The target was a Bet v I/Major latex protein domain-containing protein from Myrtoideae. Its site comprised the N-terminal strand, a helix near the C-terminus and neighbouring loops.

Target sequence: MAVRGKLEVEVDLKSSADQFYGFFRSTPHHLPNACTDVHAGEILEGEWHSEGSIRKWTFSVEGKKETFKEKIQFDDQNKIVAHVGIEGELFNFYKSYKAILQAVHKDGGPDVVKVIIEYEKLNESMPHPVNYLDVTVNMTKDIDAHLVKA

Starting minibinder, 63 residues: MSEELRKFIRAVEASFARIVERAGGGAGKMVFVVENEEPDPETGERRVVKRTIITFEQPRQKN

Here is the predicted structure of the unmutated complex.
Amino acid sequence: MAVRGKLEVEVDLKSSADQFYGFFRSTPHHLPNACTDVHAGEILEGEWHSEGSIRKWTFSVEGKKETFKEKIQFDDQNKIVAHVGIEGELFNFYKSYKAILQAVHKDGGPDVVKVIIEYEKLNESMPHPVNYLDVTVNMTKDIDAHLVKA
Amino acid sequence: MSEELRKFIRAVEASFARIVERAGGGAGKMVFVVENEEPDPETGERRVVKRTIITFEQPRQKN
């Protein structure tokens, strides 16, 4: 029996949807400076701003250091950035894993980011990635704070 | 309700509580969708046999 999941949470921005999305299009290599849980980033193929480029992050989850190698996808019209997992410790639990951030402009309230994790478990006994969702939300809030200070 | 489902609901609820705290009350909605799939006995194609949806929602407090 295969288990596929999608975890989604909506998080308010103090910055704007354009500013938040713009971070990933312009200065994603600043992520270790902005985020407490992200320690290093390295471009492996292509360039930081290029569709389909490959990068590797060193980060902490539940106090343990892990790496995550990803291919990046952009949808500029909808302000979606997708981090498609290639390698990392989380593949001890998941057959596939993708972290998606969509910045959304709102009338009458703060802009928001939809933080989405899509995954398939290796088997039924594997945990759901609620811990990785927590880290991803923390990164989202850290990026937001970084942007409003600028 | 099965023990597995209870454990899952508690984990999601705890995650939502942590996220709301980190966001300062600026997280309004959380949705978990989980699909269990099996091979179709006639075609071999994977098909969804169970879908579980958990939603947590609170009013925004810092508008």
């Amino acid at each position: 029996m295969a288990v596929r999941g999608k975890l989604e949470v909506e998080v308010d921005l103090k910055s704007s949807a354009d500013q938040f999305y713009g971070f990933f299009r312009s200065t994603p290599h600043h992520l270790p400076n902005a985020c407490t849980d992200v320690h290093a980033g390295e471009i492996l193929e292509g360039e930081w701003h290029s569709e389909g480029s490959i990068r590797k992050w060193t980060f902490s989850v539940e106090g343990k250091k892990e790496t995550f190698k990803e291919k990046i996808q952009f949808d500029d019209q909808n302000k979606i950035v997708a981090h498609v997992g290639i390698e990392g410790e989380l593949f001890n639990f998941y057959k596939s894993y993708k972290a998606i951030l969509q910045a959304v402009h709102k009338d009458g309230g703060p802009d928001v980011v939809k933080v989405i994790i899509e995954y398939e478990k290796l088997n039924e006994s594997m945990p759901h990635p609620v811990n990785y969702l927590d880290v991803t939300v923390n990164m989202t809030k850290d990026i937001d704070a970084h942007l409003v200070k600028a | 309700m099965s023990e597995e489902l209870r454990k899952f609901i508690r984990a999601v609820e705890a995650s939502f509580a942590r996220i709301v705290e980190r966001a300062g009350g600026g997280a309004g909605k959380m949705v978990f969708v989980v699909e269990n799939e099996e091979p179709d006995p006639e075609t071999g194609e994977r098909r969804v046999v169970k879908r579980t949806i958990i939603t947590f929602e609170q009013p925004r407090q810092k508008n």

Every structure and effect described here was predicted, and none was measured.

The binder's first strand paired with the target's strand through backbone hydrogen bonds, while its first helix lay against the target's helix. Each candidate was made from the template, meaning the best design so far, and compared with it. Substitutions were all in the binder and were carried forward only when a candidate became the template.

The first candidate combined Val34Leu and Glu35Ile in the first strand. Val34 had rested against target His128, and Glu35 had shared a backbone hydrogen bond with target Arg4. In the prediction, the pair seemed to hurt binding severely. The complex could not be modelled reliably, so contacts offered no explanation, and neither substitution could be blamed alone.

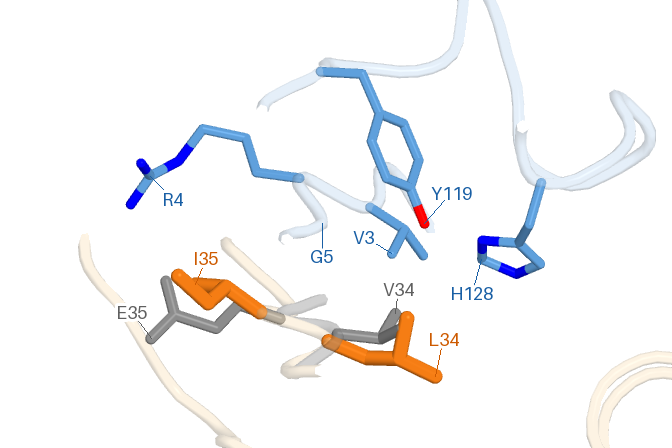
Val34Leu and Glu35Ile near target Arg4 and His128, with old side chains gray, new ones orange and target residues blue. Each close-up shows one of several predicted models, with close polar atoms joined by dashes; the text counts only contacts that most of the models share.

Glu37Asp shortened a strand residue that had bonded to the backbone of target Ala2 and formed a salt bridge with target Arg4. Predicted recognition of the target was about equal to the template's. Aspartate lost the packing against that arginine but kept both polar interactions, which apparently sufficed.

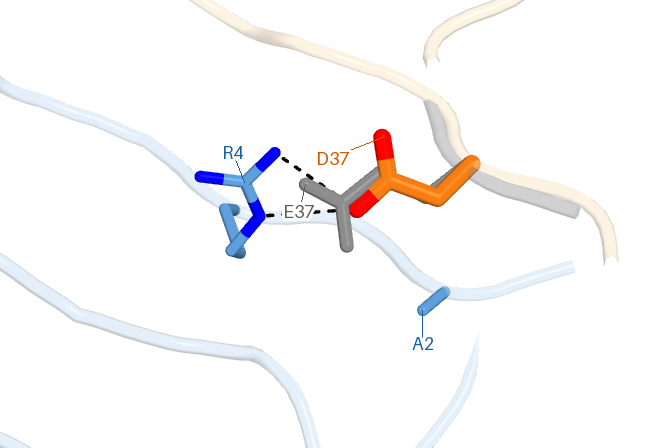
Glu37Asp beside target Ala2 and Arg4.

Phe32Ala removed a ring from the first strand that had contacted target Leu7, Val130 and Leu133. It strongly favored predicted binding, and this candidate became the template. Alanine only grazed target Lys6 and Leu7. The ring may have crowded the space between the target's strand and helix: a side chain can make contacts and still fit poorly.

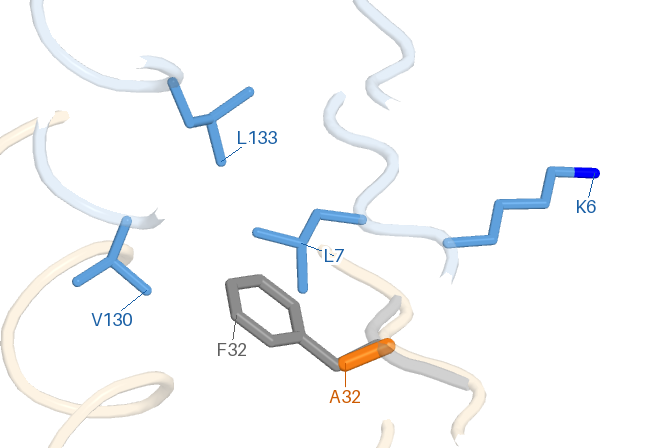
Phe32Ala among target Lys6, Leu7, Val130 and Leu133.

Val33Thr altered a residue whose backbone paired with target Lys6. Computed affinity stood about level with the template's. The hydrogen bond persisted, and threonine, beta-branched like valine, presumably suited the strand equally well.

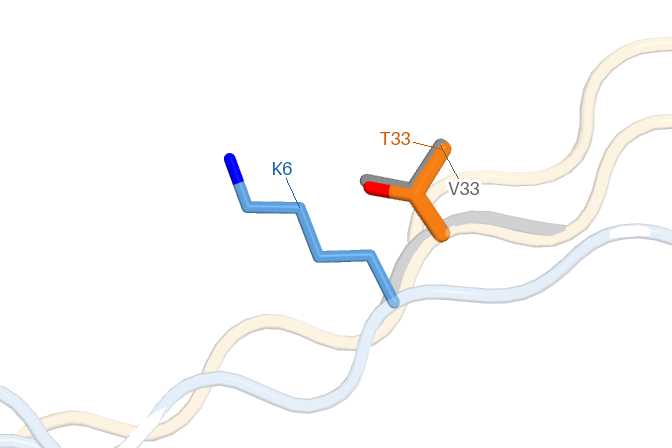
Val33Thr beside target Lys6.

Next came Glu37Leu with Arg46Glu. Glu37 had engaged target Ala2 and Arg4, while Arg46, in the binder's second strand, had formed a salt bridge with target Glu120 near the like-charged target Arg4. The predicted change in binding was negligible. Leu37 kept the backbone bond and packed against target Ala2 and Arg4, Glu46 scarcely reached the target, and binder Glu35 took up a salt bridge with target Arg4. Gains and losses may have cancelled.

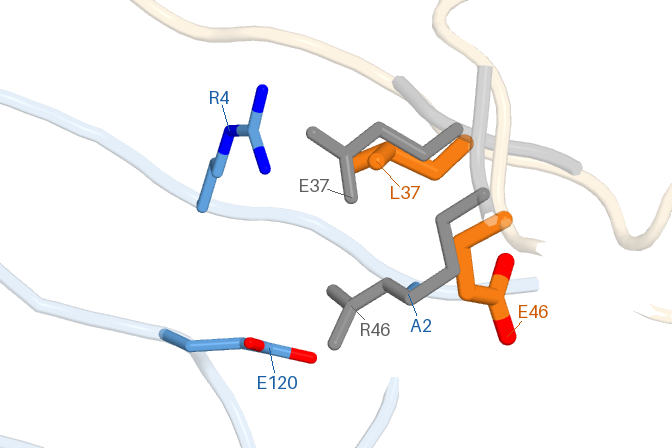
Glu37Leu and Arg46Glu with target Ala2, Arg4 and Glu120.

Glu37Leu, again replacing the glutamate beside target Ala2 and Arg4, was then paired with Val12Leu, at a helix position lacking stable target contact. By prediction, the pair probably improved binding, and both entered the template. Leu12 reached target Val130, Leu37 packed as before, and binder Glu35 again bridged to target Arg4, although some packing on target Leu133 was lost. The new hydrophobic contacts plausibly helped, but neither leucine was tested alone.

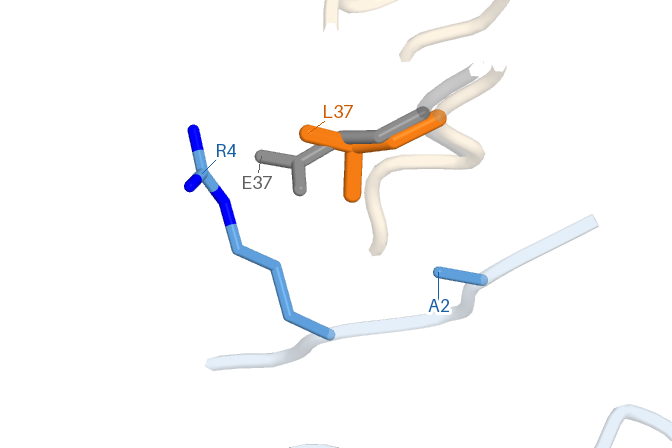
Glu37Leu beside target Ala2 and Arg4.

Val34Trp enlarged the strand residue lying against target His128. It seemed to hurt modelled binding. Tryptophan touched target Val3 as well as His128, while binder Glu35 lost its packing against target Arg4. The position may prefer a compact, beta-branched residue, which would also fit the earlier candidate containing Val34Leu.

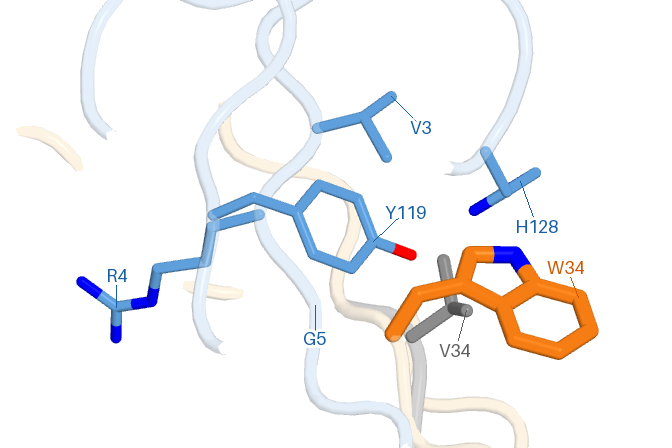
Val34Trp near target Val3, Arg4 and His128.

Glu38Gln removed the charge from a strand residue touching target Met1. In this variant, expected recognition roughly matched the template's. Glutamine kept the contact, and binder Val49 joined it, suggesting that the charge mattered little.

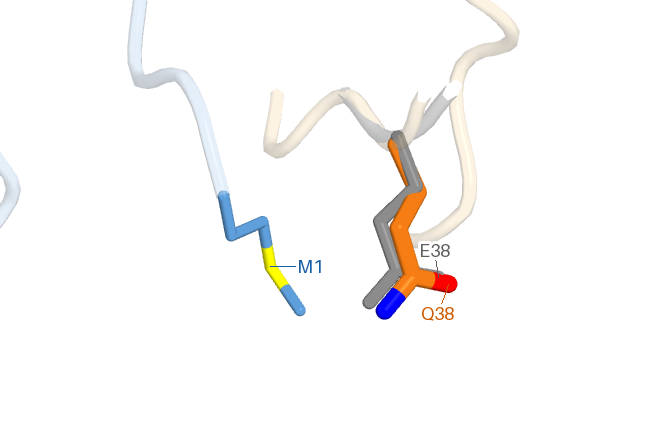
Glu38Gln beside target Met1.

Gly28Val added a side chain at the start of the first strand, where glycine had only brushed target Glu10. It favored predicted binding and was carried into the template. Valine packed against target Val11, and binder Ala27 gained a backbone hydrogen bond to target Asp12. Binder Arg60 exchanged its salt bridge with target Glu10 for contact with target Pro110. Valine likely both supplied hydrophobic surface and steadied a flexible strand end.

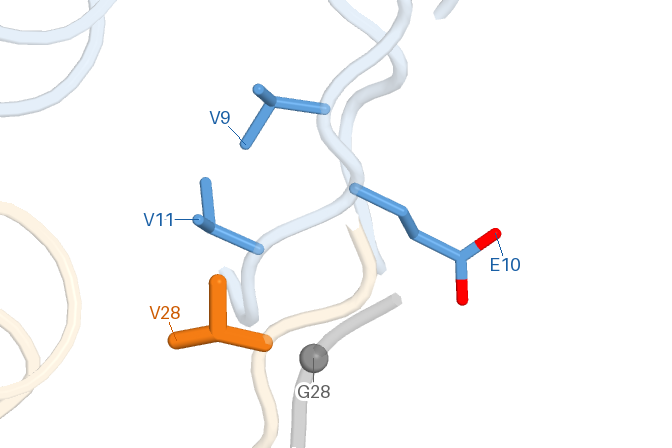
Gly28Val with target Val9, Glu10 and Val11.

Arg22Val replaced a helix residue that had leaned on target Lys141. Modelled affinity stood roughly level with the template's. Valine hardly reached the lysine, so that contact probably contributed little.

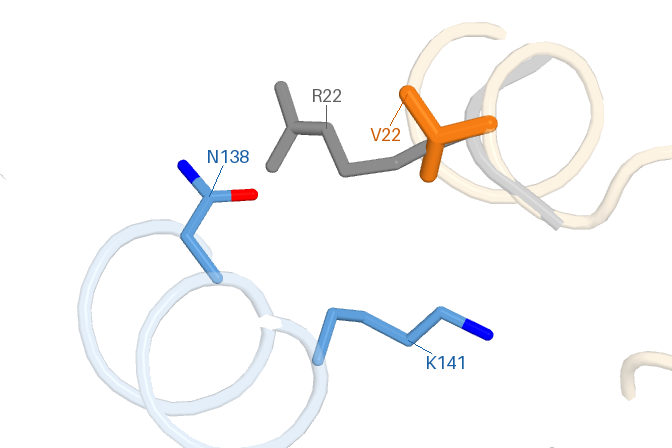
Arg22Val near target Asn138 and Lys141.

Ser15Tyr and Ala32Tyr came together. Ser15, in the binder's helix, had hydrogen-bonded to target Asp134, and Ala32 had lightly touched target Lys6 and Leu7. The computed change in binding was a large decrease. Tyr15 still bonded to target Asp134 and packed against target Val130 and Leu133, while Tyr32 met target Leu7 and bonded to target His128. However, binder Phe8, Ala11 and Ile19 lost contact with target Leu7, Val130 and Val137, respectively. The rings may have wedged the helices apart, though their separate effects were unknown.

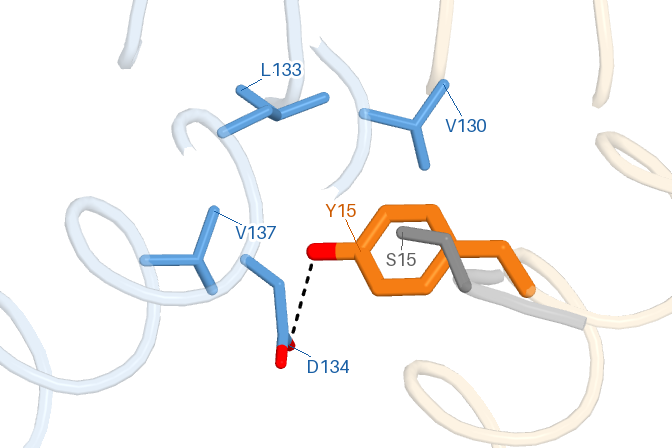
Ser15Tyr facing target Val130, Leu133, Asp134 and Val137.

Arg18Lys was combined with Val31Tyr. In the binder's helix, Arg18 had formed a salt bridge with target Asp134; in its strand, Val31 had paired with the backbone of target Glu8. The pair probably made no difference to predicted binding. Both interactions survived, which may explain the tolerance, and tyrosine added packing against that glutamate.

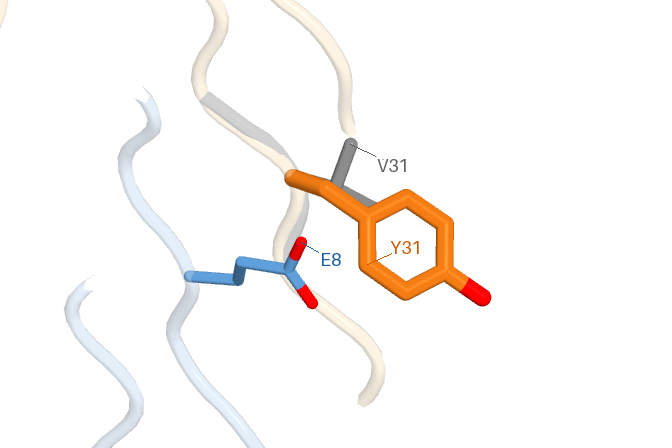
Val31Tyr beside target Glu8.

Val31Phe changed the same backbone partner of target Glu8, this time alone. It seemed not to matter for computed binding. The backbone bond remained and the ring lay against the glutamate, but covering a charged surface residue presumably offered little.

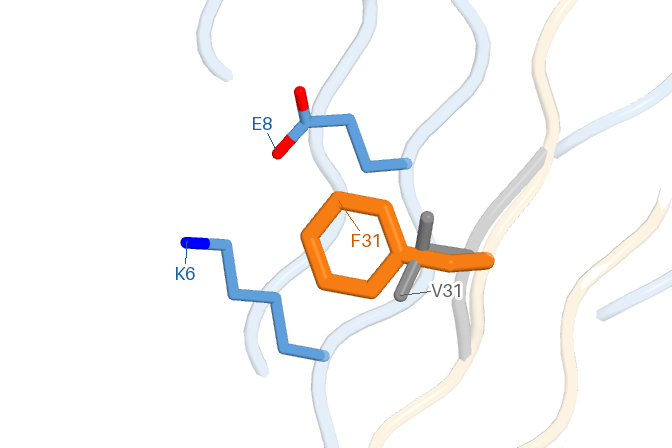
Val31Phe near target Lys6 and Glu8.

Glu38Asp shortened the side chain resting on target Met1. Predicted recognition was much the same as the template's. Aspartate nearly lost the methionine while binder Val49 gained contact with it, so the original packing was perhaps dispensable or compensated.

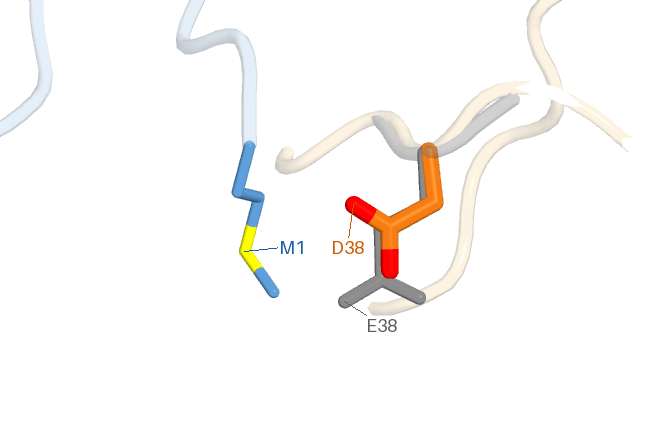
Glu38Asp beside target Met1.

Val33Ile enlarged the residue paired with target Lys6. Its influence on modelled binding was essentially neutral. Like threonine, isoleucine preserved beta branching and the backbone bond, which was likely this position's main contribution.

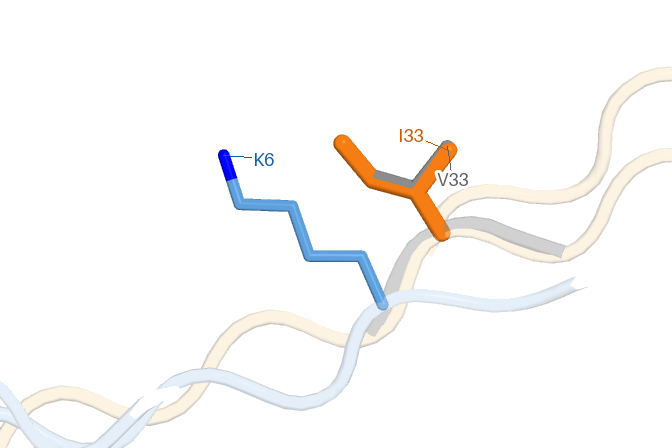
Val33Ile beside target Lys6.

Val31Leu placed a longer aliphatic side chain on the residue bonded to target Glu8. Expected affinity stood about level with the template's. Leucine retained just the backbone bond, further suggesting that side-chain identity counted for little here.

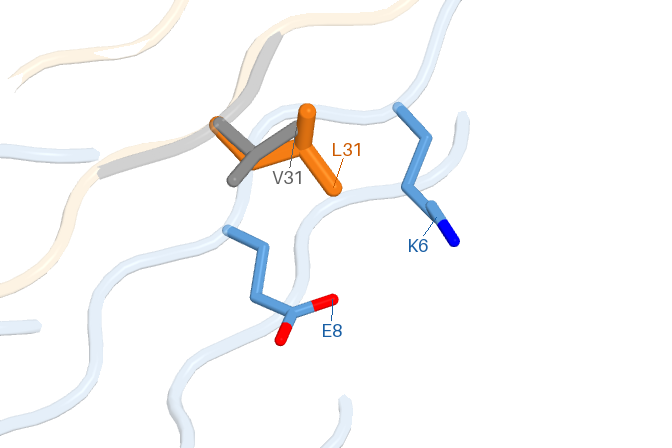
Val31Leu near target Lys6 and Glu8.

Arg22Ser was paired with Glu35Thr. Arg22 had touched target Lys141, and Glu35 had held target Arg4 through a backbone bond, packing and a salt bridge. There was no appreciable change in predicted binding. Serine made only marginal contact with the lysine, and threonine kept only the backbone bond, so neither charged side chain appeared essential.

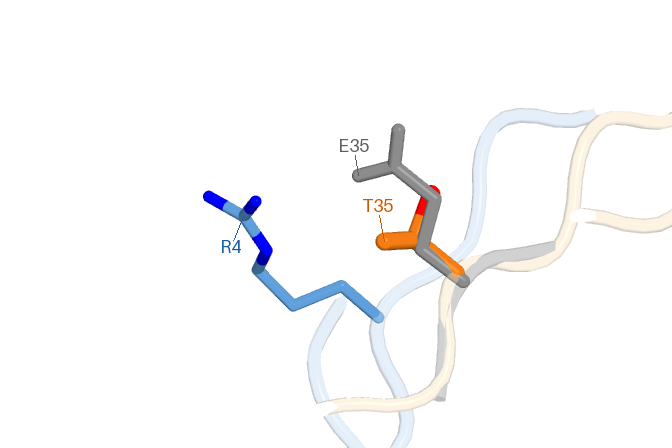
Glu35Thr beside target Arg4.

Lys29Arg altered a strand residue that had packed against target Glu10 and paired with its backbone. By prediction, it probably made no difference to binding. Arginine kept the backbone bond and formed salt bridges with target Glu8 and Glu10, but approached target Lys114. Repulsion and competition from water may have offset the attraction.

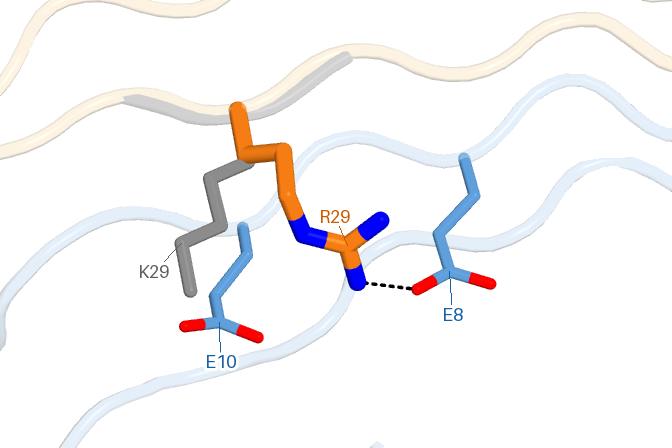
Lys29Arg with target Glu8 and Glu10.

The best design overall was the template established by Gly28Val, carrying Val12Leu, Gly28Val, Phe32Ala and Glu37Leu. Its predicted binding was far better than that of the starting design, and its interface was modelled with confidence.

Final sequence: MSEELRKFIRALEASFARIVERAGGGAVKMVAVVENLEPDPETGERRVVKRTIITFEQPRQKN

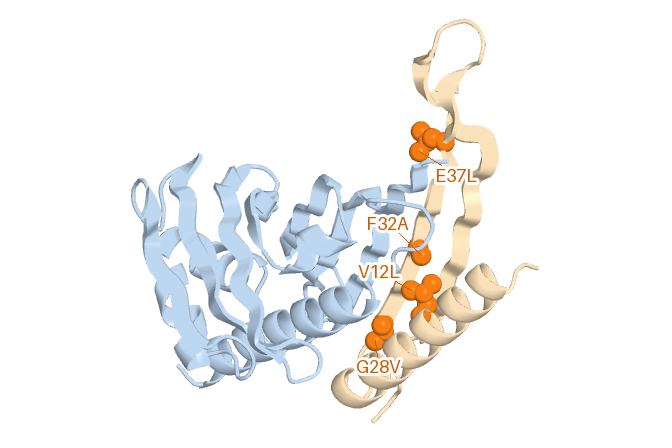
The final complex, with the target pale blue, the binder pale orange and side chains that differ from the start as orange spheres.

Against this target, the predictions favored a binder strand whose backbone at positions 29, 31, 33, 35 and 37 paired with target Glu10, Glu8, Lys6, Arg4 and Ala2. Side chains along that row were largely interchangeable among those tried, and extra rings or salt bridges brought no clear gain. The positions between were more selective: valine at 28 against target Val11, a small alanine at 32, and a compact valine at 34 against target His128. Leucines at 12 and 37 were favored as a pair.

On the binder's helix, the favored design set hydrophobic Phe8, Ala11 and Leu12 around target Val130 and Ile19 against target Val9 and Val137, with a small polar residue at 15 and a positive one at 18 facing target Asp134. The predictions argued against bulk at binder positions 32 and 34, against tyrosines at 15 and 32 together, and against combining Val34Leu with Glu35Ile.